# Mutations in a nanobody designed against quinol monooxygenase YgiN

The target is quinol monooxygenase YgiN from Hyphomicrobiales.

Target sequence: MTDKTVALIAYQYAKPEKRDELKAQLAVLAKETPSEEGCEAYELHCLKDDPSVFFFYERWADQAALDKHFNSETFQKFWAVRMDYLLRDVEITFLGRT

Starting nanobody, numbered sequentially along the chain: QVQLQESGGGLVQPGSSLRLSCAASGFAFDIYSLHWVRQAPGKGPEWVSSIDSLGTTKNYATSVKGRFSISRDNPSKTLYLQMNSLRPEDSAVYYCAAGYNPSSGYKGDDFVYRGQGTQVTVSS

This is the structural model for those sequences.
Amino acid sequence: MTDKTVALIAYQYAKPEKRDELKAQLAVLAKETPSEEGCEAYELHCLKDDPSVFFFYERWADQAALDKHFNSETFQKFWAVRMDYLLRDVEITFLGRT
Amino acid sequence: QVQLQESGGGLVQPGSSLRLSCAASGFAFDIYSLHWVRQAPGKGPEWVSSIDSLGTTKNYATSVKGRFSISRDNPSKTLYLQMNSLRPEDSAVYYCAAGYNPSSGYKGDDFVYRGQGTQVTVSS
């Protein structure tokens, strides 16, 4: 079986005073993204020990599907304003299967 | 279609400077972290430098720190490497690559896209 899937974790480190606003922005993505073609998982989490740290766990059918998501209006709207809410830029870590 | 095209290499003397460019198209350039990797004949690839999507967090291999400077221009979808005080051991094919902002500094084979490279030769 050829596995073309792309999996990743995208960390978002909220400014303390913007945590609730960041959560609201990420909730829009969490609501709308699962219906996109090729989206297999799109799960928003925060760390229990530091709830100002959020991440998405994502899985996409292939790189083309992920790139289409990155070009989507919903994603681009967040991307354009993301640093209003973040201490540092979004950290994306691609995952391999072992 | 995704393309990364390096340019600006050449044959130079030790102590010279070169500026490499990487023109990108076909993907959401401003989301990816970008990297320079080099490979000398008969050697494995060596990571050189990385820059985050904002262009604010920059990292360098110990062998080039203080001599090389990475930058990006997101509107023009172009990555740069300013190489100063070049040494013979900097001779290699230099590749640009697109990936992600590593949370732990992992740099190996995580690149999503890679160019075909530009040759830099430092010889007296």

All structures and changes in binding described here are computational predictions, not experimental observations.

Step 1. L54D is predicted to destabilize the complex severely. In the starting nanobody, Leu54 of CDR2 rests against target Met83 and Asp89, whereas the mutant cannot be placed reliably on the target. Aspartate removes a nonpolar surface and would bring a negative charge toward Asp89, which already lies near binder Asp52, so repulsion is a likely cause. The starting design remains the incumbent.

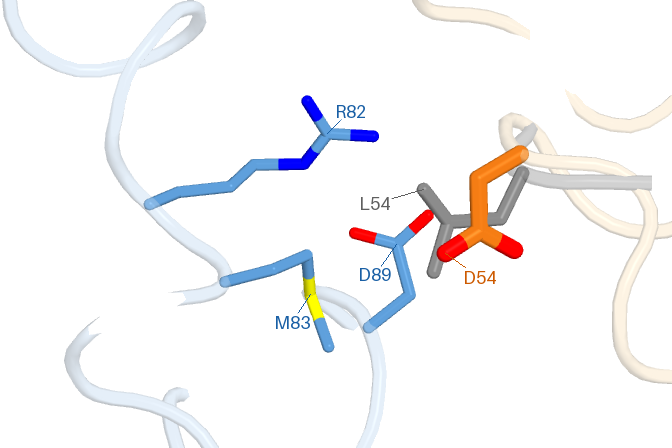
L54D overlaid on the earlier pose near target Arg82, Met83 and Asp89, with the old side chain in gray, the new in orange and target residues in blue. The close-ups each come from a single predicted structure, whose polar contacts are dashed; the text goes by what most predictions agree on, which may be fewer bonds.

Step 2. I31V gives a predicted gain and becomes the incumbent. Like the isoleucine it replaces, this CDR1 valine sits against the aromatic rings of target Phe70, Phe75 and Trp79. The partners are unchanged and so do not explain the gain. Valine keeps the branched, nonpolar shape with one carbon fewer, which may fit this cluster more comfortably.

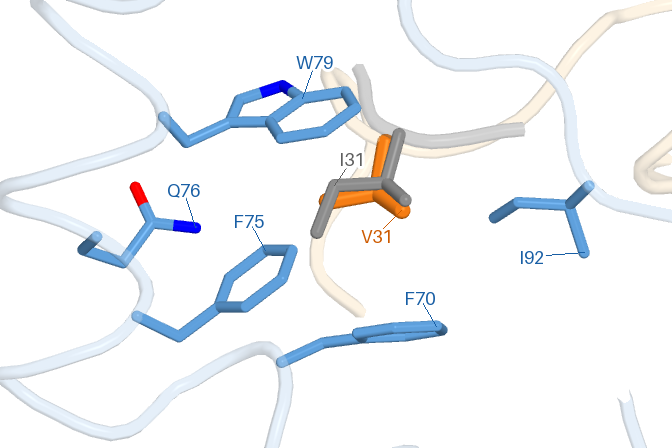
I31V among target Phe70, Phe75, Trp79 and Ile92.

Step 3. With L54G and Y113T, computed binding goes down sharply, and both are discarded. In the incumbent, Leu54 contacts target Met83 and Asp89, while Tyr113 of CDR3 lies against target Asp67 and hydrogen-bonds to it. No dependable binding geometry emerges for the mutant. Glycine has no side chain and threonine lacks the reach of tyrosine, so either could be responsible.

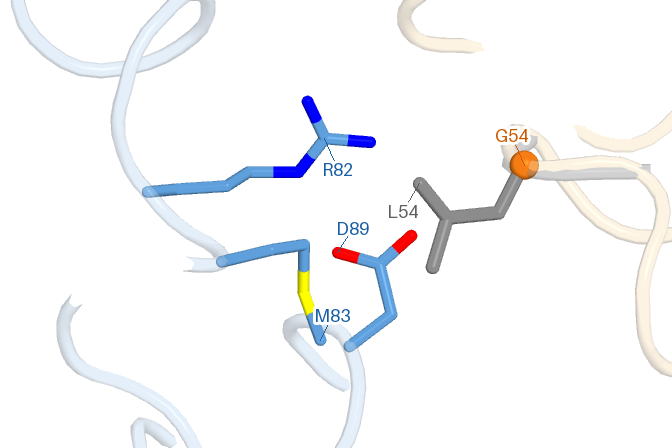
L54G superimposed on the earlier pose, with target Arg82, Met83 and Asp89.

Step 4. The S53T, L54W variant is expected to be a weaker binder and is not kept. Binder Ser53 hydrogen-bonds to target Arg82 and Asp89; threonine keeps the Asp89 bond and touches Trp79, but loses the bond to Arg82. Binder Trp54 retains the partners of leucine, adding contact with Arg82 and a backbone hydrogen bond to Asp89. The lost serine bond or crowding by the larger side chains may outweigh these additions.

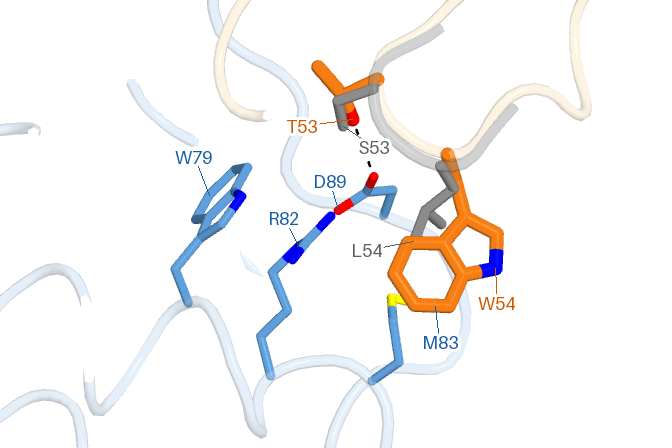
S53T and L54W beside target Trp79, Arg82, Met83 and Asp89.

Step 5. D30M with Y100L is predicted to be harmless but no improvement, so the incumbent stands. Binder residue 30 keeps its backbone hydrogen bond to target Trp79, though it no longer leans on that residue. In CDR3, Leu100 gives up the hydrogen bond that tyrosine makes to target Gln63, stays against Ile92 and Phe94, and reaches Phe70. Added nonpolar contact may offset what is lost.

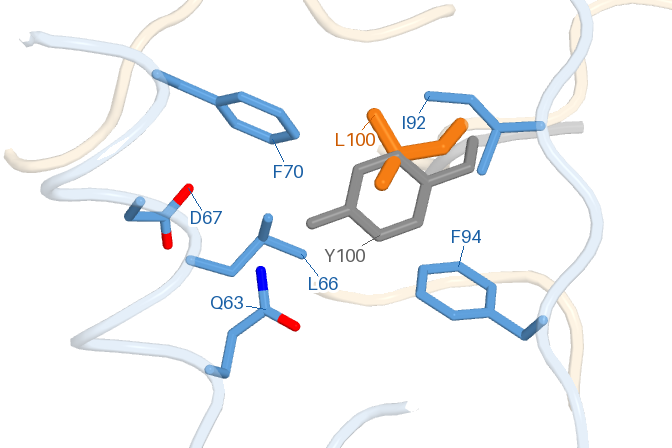
Y100L with target Gln63, Phe70, Ile92 and Phe94.

Step 6. V31Y and Y100K together bring a large predicted loss and are dropped. The model finds no convincing placement for this variant. A tyrosine may be too bulky for the space that binder Val31 occupies against target Phe70, Phe75 and Trp79. Lysine, for its part, would put a charge where binder Tyr100 meets the nonpolar target residues Ile92 and Phe94.

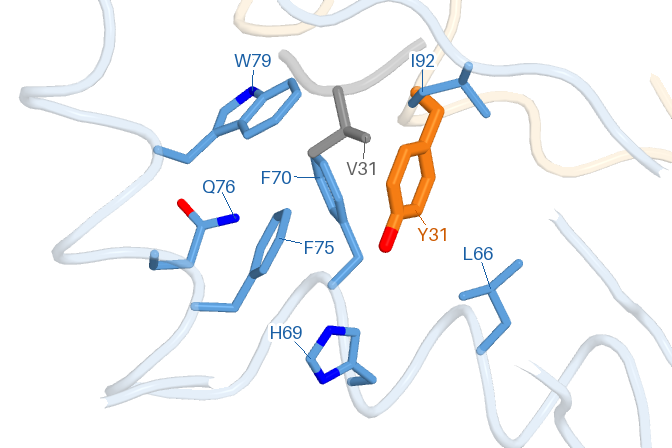
V31Y near target Phe70, Phe75, Trp79 and Ile92.

Step 7. D30N and V112I are predicted to stabilize the complex, and both join Val31 in the incumbent. Binder Asn30 preserves the backbone bond to target Trp79 and, while no longer lying against that residue, adds a hydrogen bond to Gln76. Its amide can donate hydrogen bonds, which a carboxylate cannot. In CDR3, the longer Ile112 keeps valine's contact with target Gln63 and extends to Phe94. Either mutation, or both, could supply the gain.

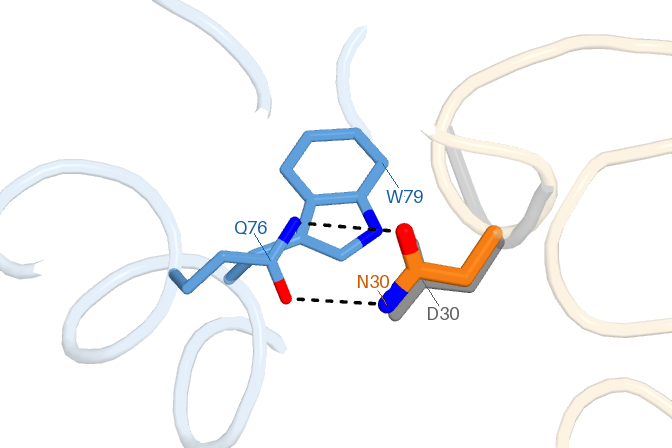
D30N next to target Gln76 and Trp79.

Step 8. S103R leaves computed binding essentially unchanged and is not adopted. Ser103 of CDR3 has no persistent partner on the target, and arginine only grazes target Glu91 and Thr93. An opposite charge nearby seems to offer little when no lasting salt bridge forms.

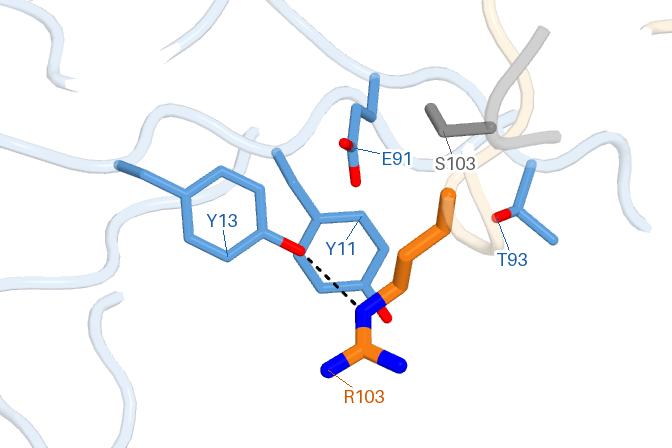
S103R with target Tyr11, Tyr13, Glu91 and Thr93.

Step 9. Y113R is predicted to be very harmful, and the tyrosine stays. Binder Tyr113 both touches and hydrogen-bonds to target Asp67, whereas arginine makes no sustained contact with the target. The neighboring Ile112 also loses its contact with target Gln63. Although arginine complements aspartate in charge, this site appears to prefer a hydroxyl held in place by a rigid ring.

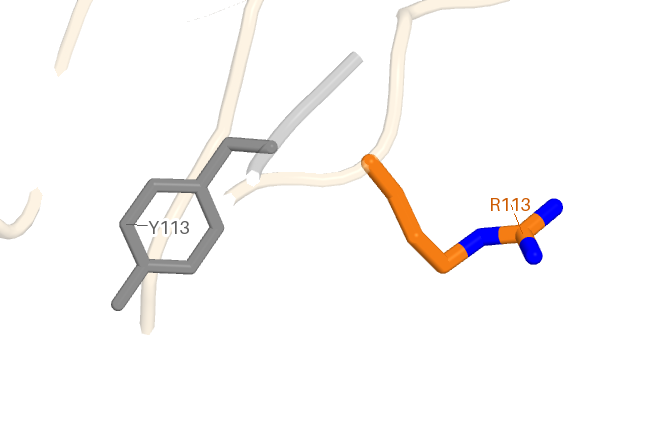
Y113R, with the earlier binder overlaid on the new pose and no target residue near enough to draw.

Step 10. Combining L54P with Y113H yields a predicted loss, leaving the incumbent in place. Binder Leu54 now lies against target Arg82, Met83 and Asp89, but proline merely brushes Arg82 and Asp89. Binder His113, shorter than tyrosine, loses the hydrogen bond to target Asp67 and only skims it and Gln63. Binder Tyr100 gains contact with target Phe70, apparently too little to make up for the loosening at both mutated sites.

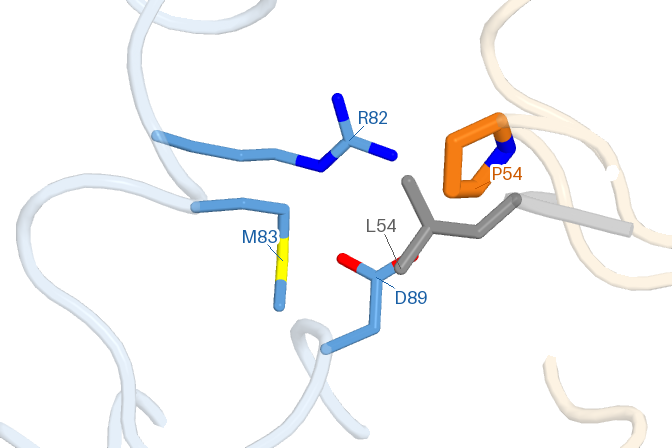
L54P beside target Arg82, Met83 and Asp89.

Step 11. L54H plus Y100W is predicted to be neutral, and neither is carried forward. Binder His54 loses leucine's contact with target Arg82, but stays against Met83 and Asp89 and adds a backbone hydrogen bond to the latter. Binder Trp100 makes only glancing contact with target Phe94, on which tyrosine rests, while binder Tyr32 now reaches that ring. These exchanges may roughly cancel.

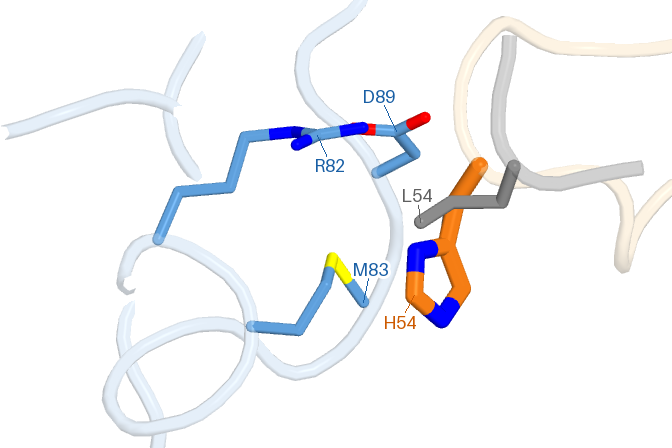
L54H with target Arg82, Met83 and Asp89.

Step 12. S53W and Y100I are predicted to destabilize the complex and are set aside. Binder Trp53 trades the hydrogen bonds of serine to target Arg82 and Asp89 for surface contact with Trp79, Asp89 and Val90, and the adjacent binder Leu54 loses touch with Arg82 and Asp89. Binder Ile100 broadens its position's contact from target Phe94 to include Phe70 and Ile92. The disturbance in CDR2 is the more plausible cause, although this pair cannot establish that.

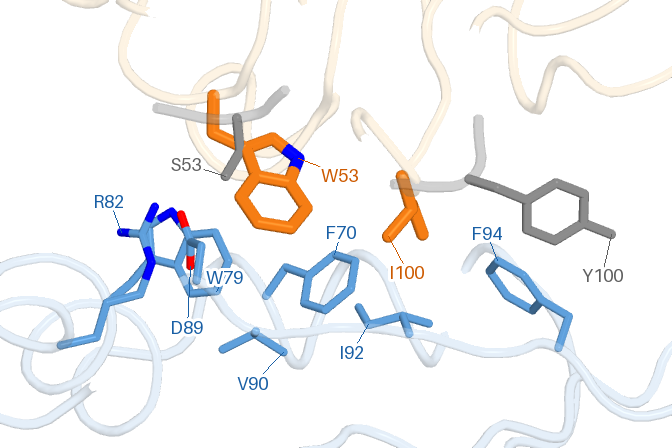
S53W and Y100I with target Phe70, Trp79, Arg82, Asp89, Val90, Ile92 and Phe94.

Step 13. With Y100F and F111L, computed binding goes up, and the pair enters the incumbent. Binder Tyr100 contacts target Phe94, whereas Phe100 settles against Phe70, Ile92 and Phe94. Removing the hydroxyl may let the ring sit better in this nonpolar patch. CDR3 residue 111 has no stable target contact as either phenylalanine or leucine, but it could influence the shape of the loop, so the gain belongs to the pair.

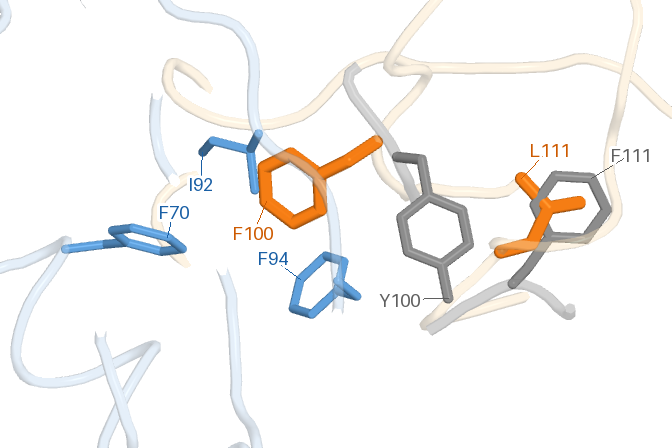
Y100F and F111L, shown with target Phe70, Ile92 and Phe94.

Step 14. The V31M, Y32I variant is expected to be a much weaker binder and is rejected. Its position on the target is too uncertain to assign contacts. In the incumbent, Tyr32 hydrogen-bonds to target Gln63 and Asp67 and leans on Phe70, and an isoleucine side chain cannot form such bonds. Methionine may also be too long to replace binder Val31 against target Phe70, Phe75 and Trp79.

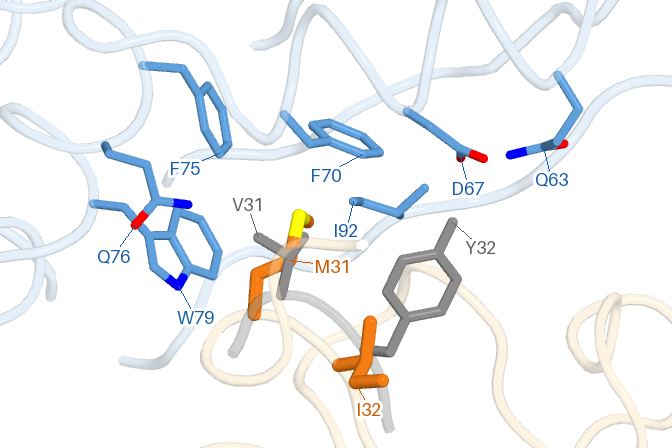
V31M and Y32I among target Gln63, Asp67, Phe70, Phe75 and Trp79.

Step 15. N30M is predicted to be harmful, so asparagine is retained. Binder Met30 keeps the backbone bond to target Trp79 but loses the hydrogen bond to Gln76, and renewed contact between binder Ile112 and target Phe94 does not compensate. This suggests that the Gln76 bond is useful. It also fits step 5, where methionine, as part of a neutral pair, replaces an aspartate that lacks this bond.

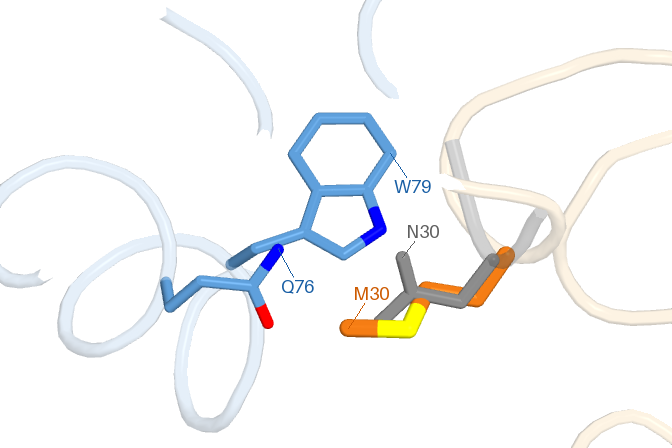
N30M beside target Gln76 and Trp79.

Step 16. V31Q with Y32T is predicted to destabilize the complex greatly, and the incumbent is unchanged. No trustworthy bound arrangement is obtained. Glutamine would bring a polar amide into the aromatic cluster around binder Val31. Threonine has a hydroxyl, but is probably too short to reproduce the bonds of binder Tyr32 to target Gln63 and Asp67, and it has no ring to lay against Phe70.

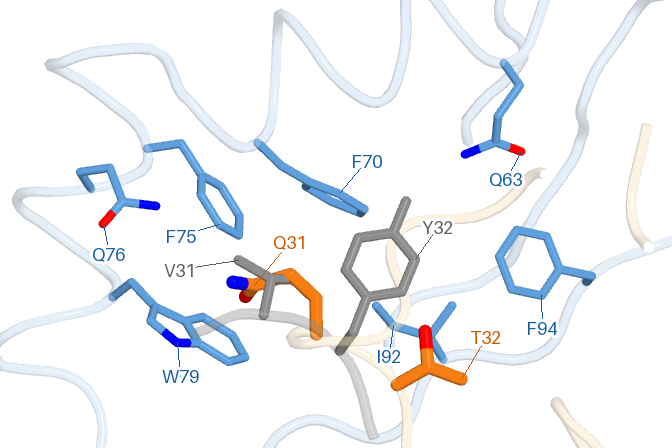
V31Q and Y32T near target Gln63, Phe70, Phe75 and Trp79.

Step 17. For F100Y and P102S, computed binding goes down, and neither is kept. The restored binder Tyr100 touches target Ile92 but loses the contacts of phenylalanine with Phe70 and Phe94, which agrees with the interpretation of step 13. CDR3 residue 102 has no regular target partner in either form, though removing proline could contribute by making the loop more flexible.

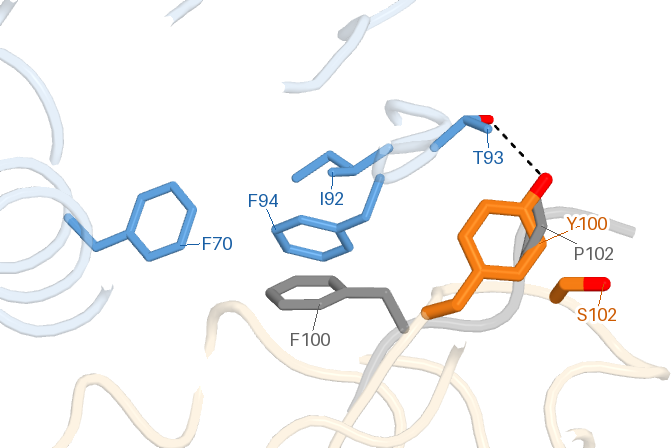
F100Y and P102S with target Phe70, Ile92, Thr93 and Phe94.

Step 18. P102Y is predicted to be harmless, with no gain to displace the incumbent. Neither proline nor tyrosine at this binder position engages the target consistently. Proline therefore seems dispensable, which points toward F100Y as the cause of the preceding loss, although serine at position 102 is not tested alone.

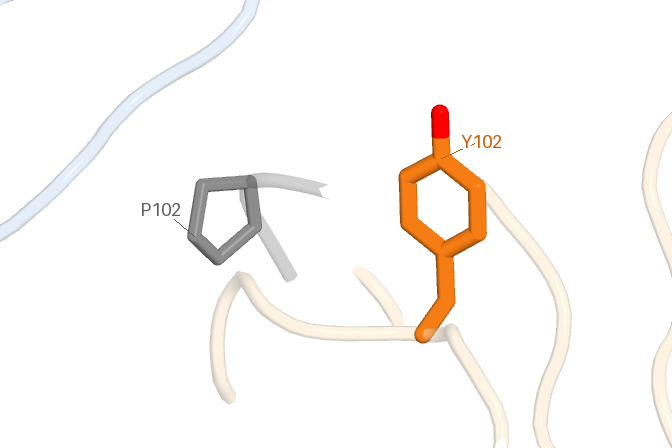
P102Y, with the earlier binder superimposed on the new pose and no target residue within drawing range.

Step 19. N30Y together with L54V produces a large predicted loss, and both are discarded. Binder Tyr30 keeps the hydrogen bond to target Gln76 and the backbone bond to Trp79, and also lies against both residues. The shorter binder Val54 holds on to target Met83 but loses leucine's contact with Arg82. These modest contact changes do not account for the size of the loss.

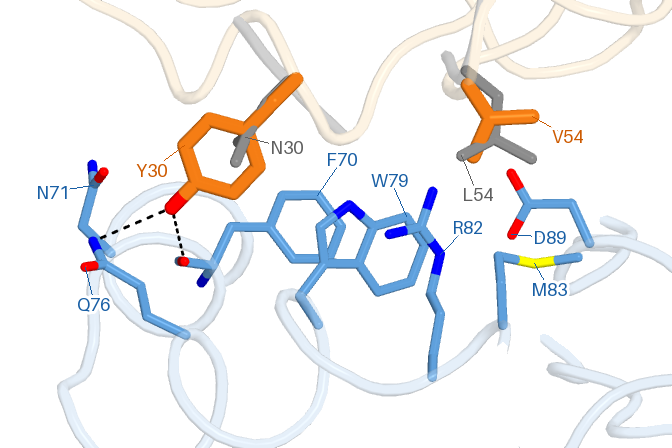
N30Y and L54V with target Gln76, Trp79, Arg82, Met83 and Asp89.

The best design overall is the incumbent from step 13, carrying D30N, I31V, Y100F, F111L and V112I. It is expected to be a much stronger binder than the starting nanobody, and its interface is modelled with confidence.

Final sequence: QVQLQESGGGLVQPGSSLRLSCAASGFAFNVYSLHWVRQAPGKGPEWVSSIDSLGTTKNYATSVKGRFSISRDNPSKTLYLQMNSLRPEDSAVYYCAAGFNPSSGYKGDDLIYRGQGTQVTVSS

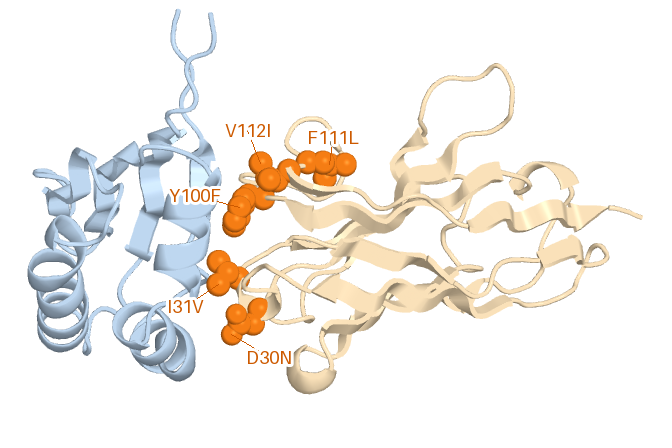
The whole final complex, with the target in pale blue, the binder in pale orange and side chains that differ from the start as orange spheres.

The predictions favor a binder that covers the nonpolar surface around target Phe70 with closely fitting hydrophobic side chains. Binder position 31 suits a compact valine against target Phe70, Phe75 and Trp79, with binder Ala28 also touching Phe70. At binder position 100, phenylalanine spanning target Phe70, Ile92 and Phe94 appears best, although leucine and tryptophan are each tolerated in place of tyrosine within paired mutations. Leucine at binder position 54 covers target Arg82 and Met83, with histidine a possible alternative, and binder Ile112 rests on target Gln63.

Around these contacts, the predictions favor uncharged hydrogen-bonding side chains of suitable reach: binder Tyr32 for target Gln63 and Asp67, binder Tyr113 for Asp67, binder Ser53 for Arg82 and Asp89, and binder Asn30 for Gln76. Binder positions 102 and 103 offer no predicted gain with the residues tried. The clearest things to avoid are a negative charge at binder position 54, arginine at 113 and methionine in place of Asn30. Paired mutations also argue, less directly, against enlarging residues 31 or 53, shortening residue 54, placing a charge at 100, or giving up the tyrosines at 32 and 113.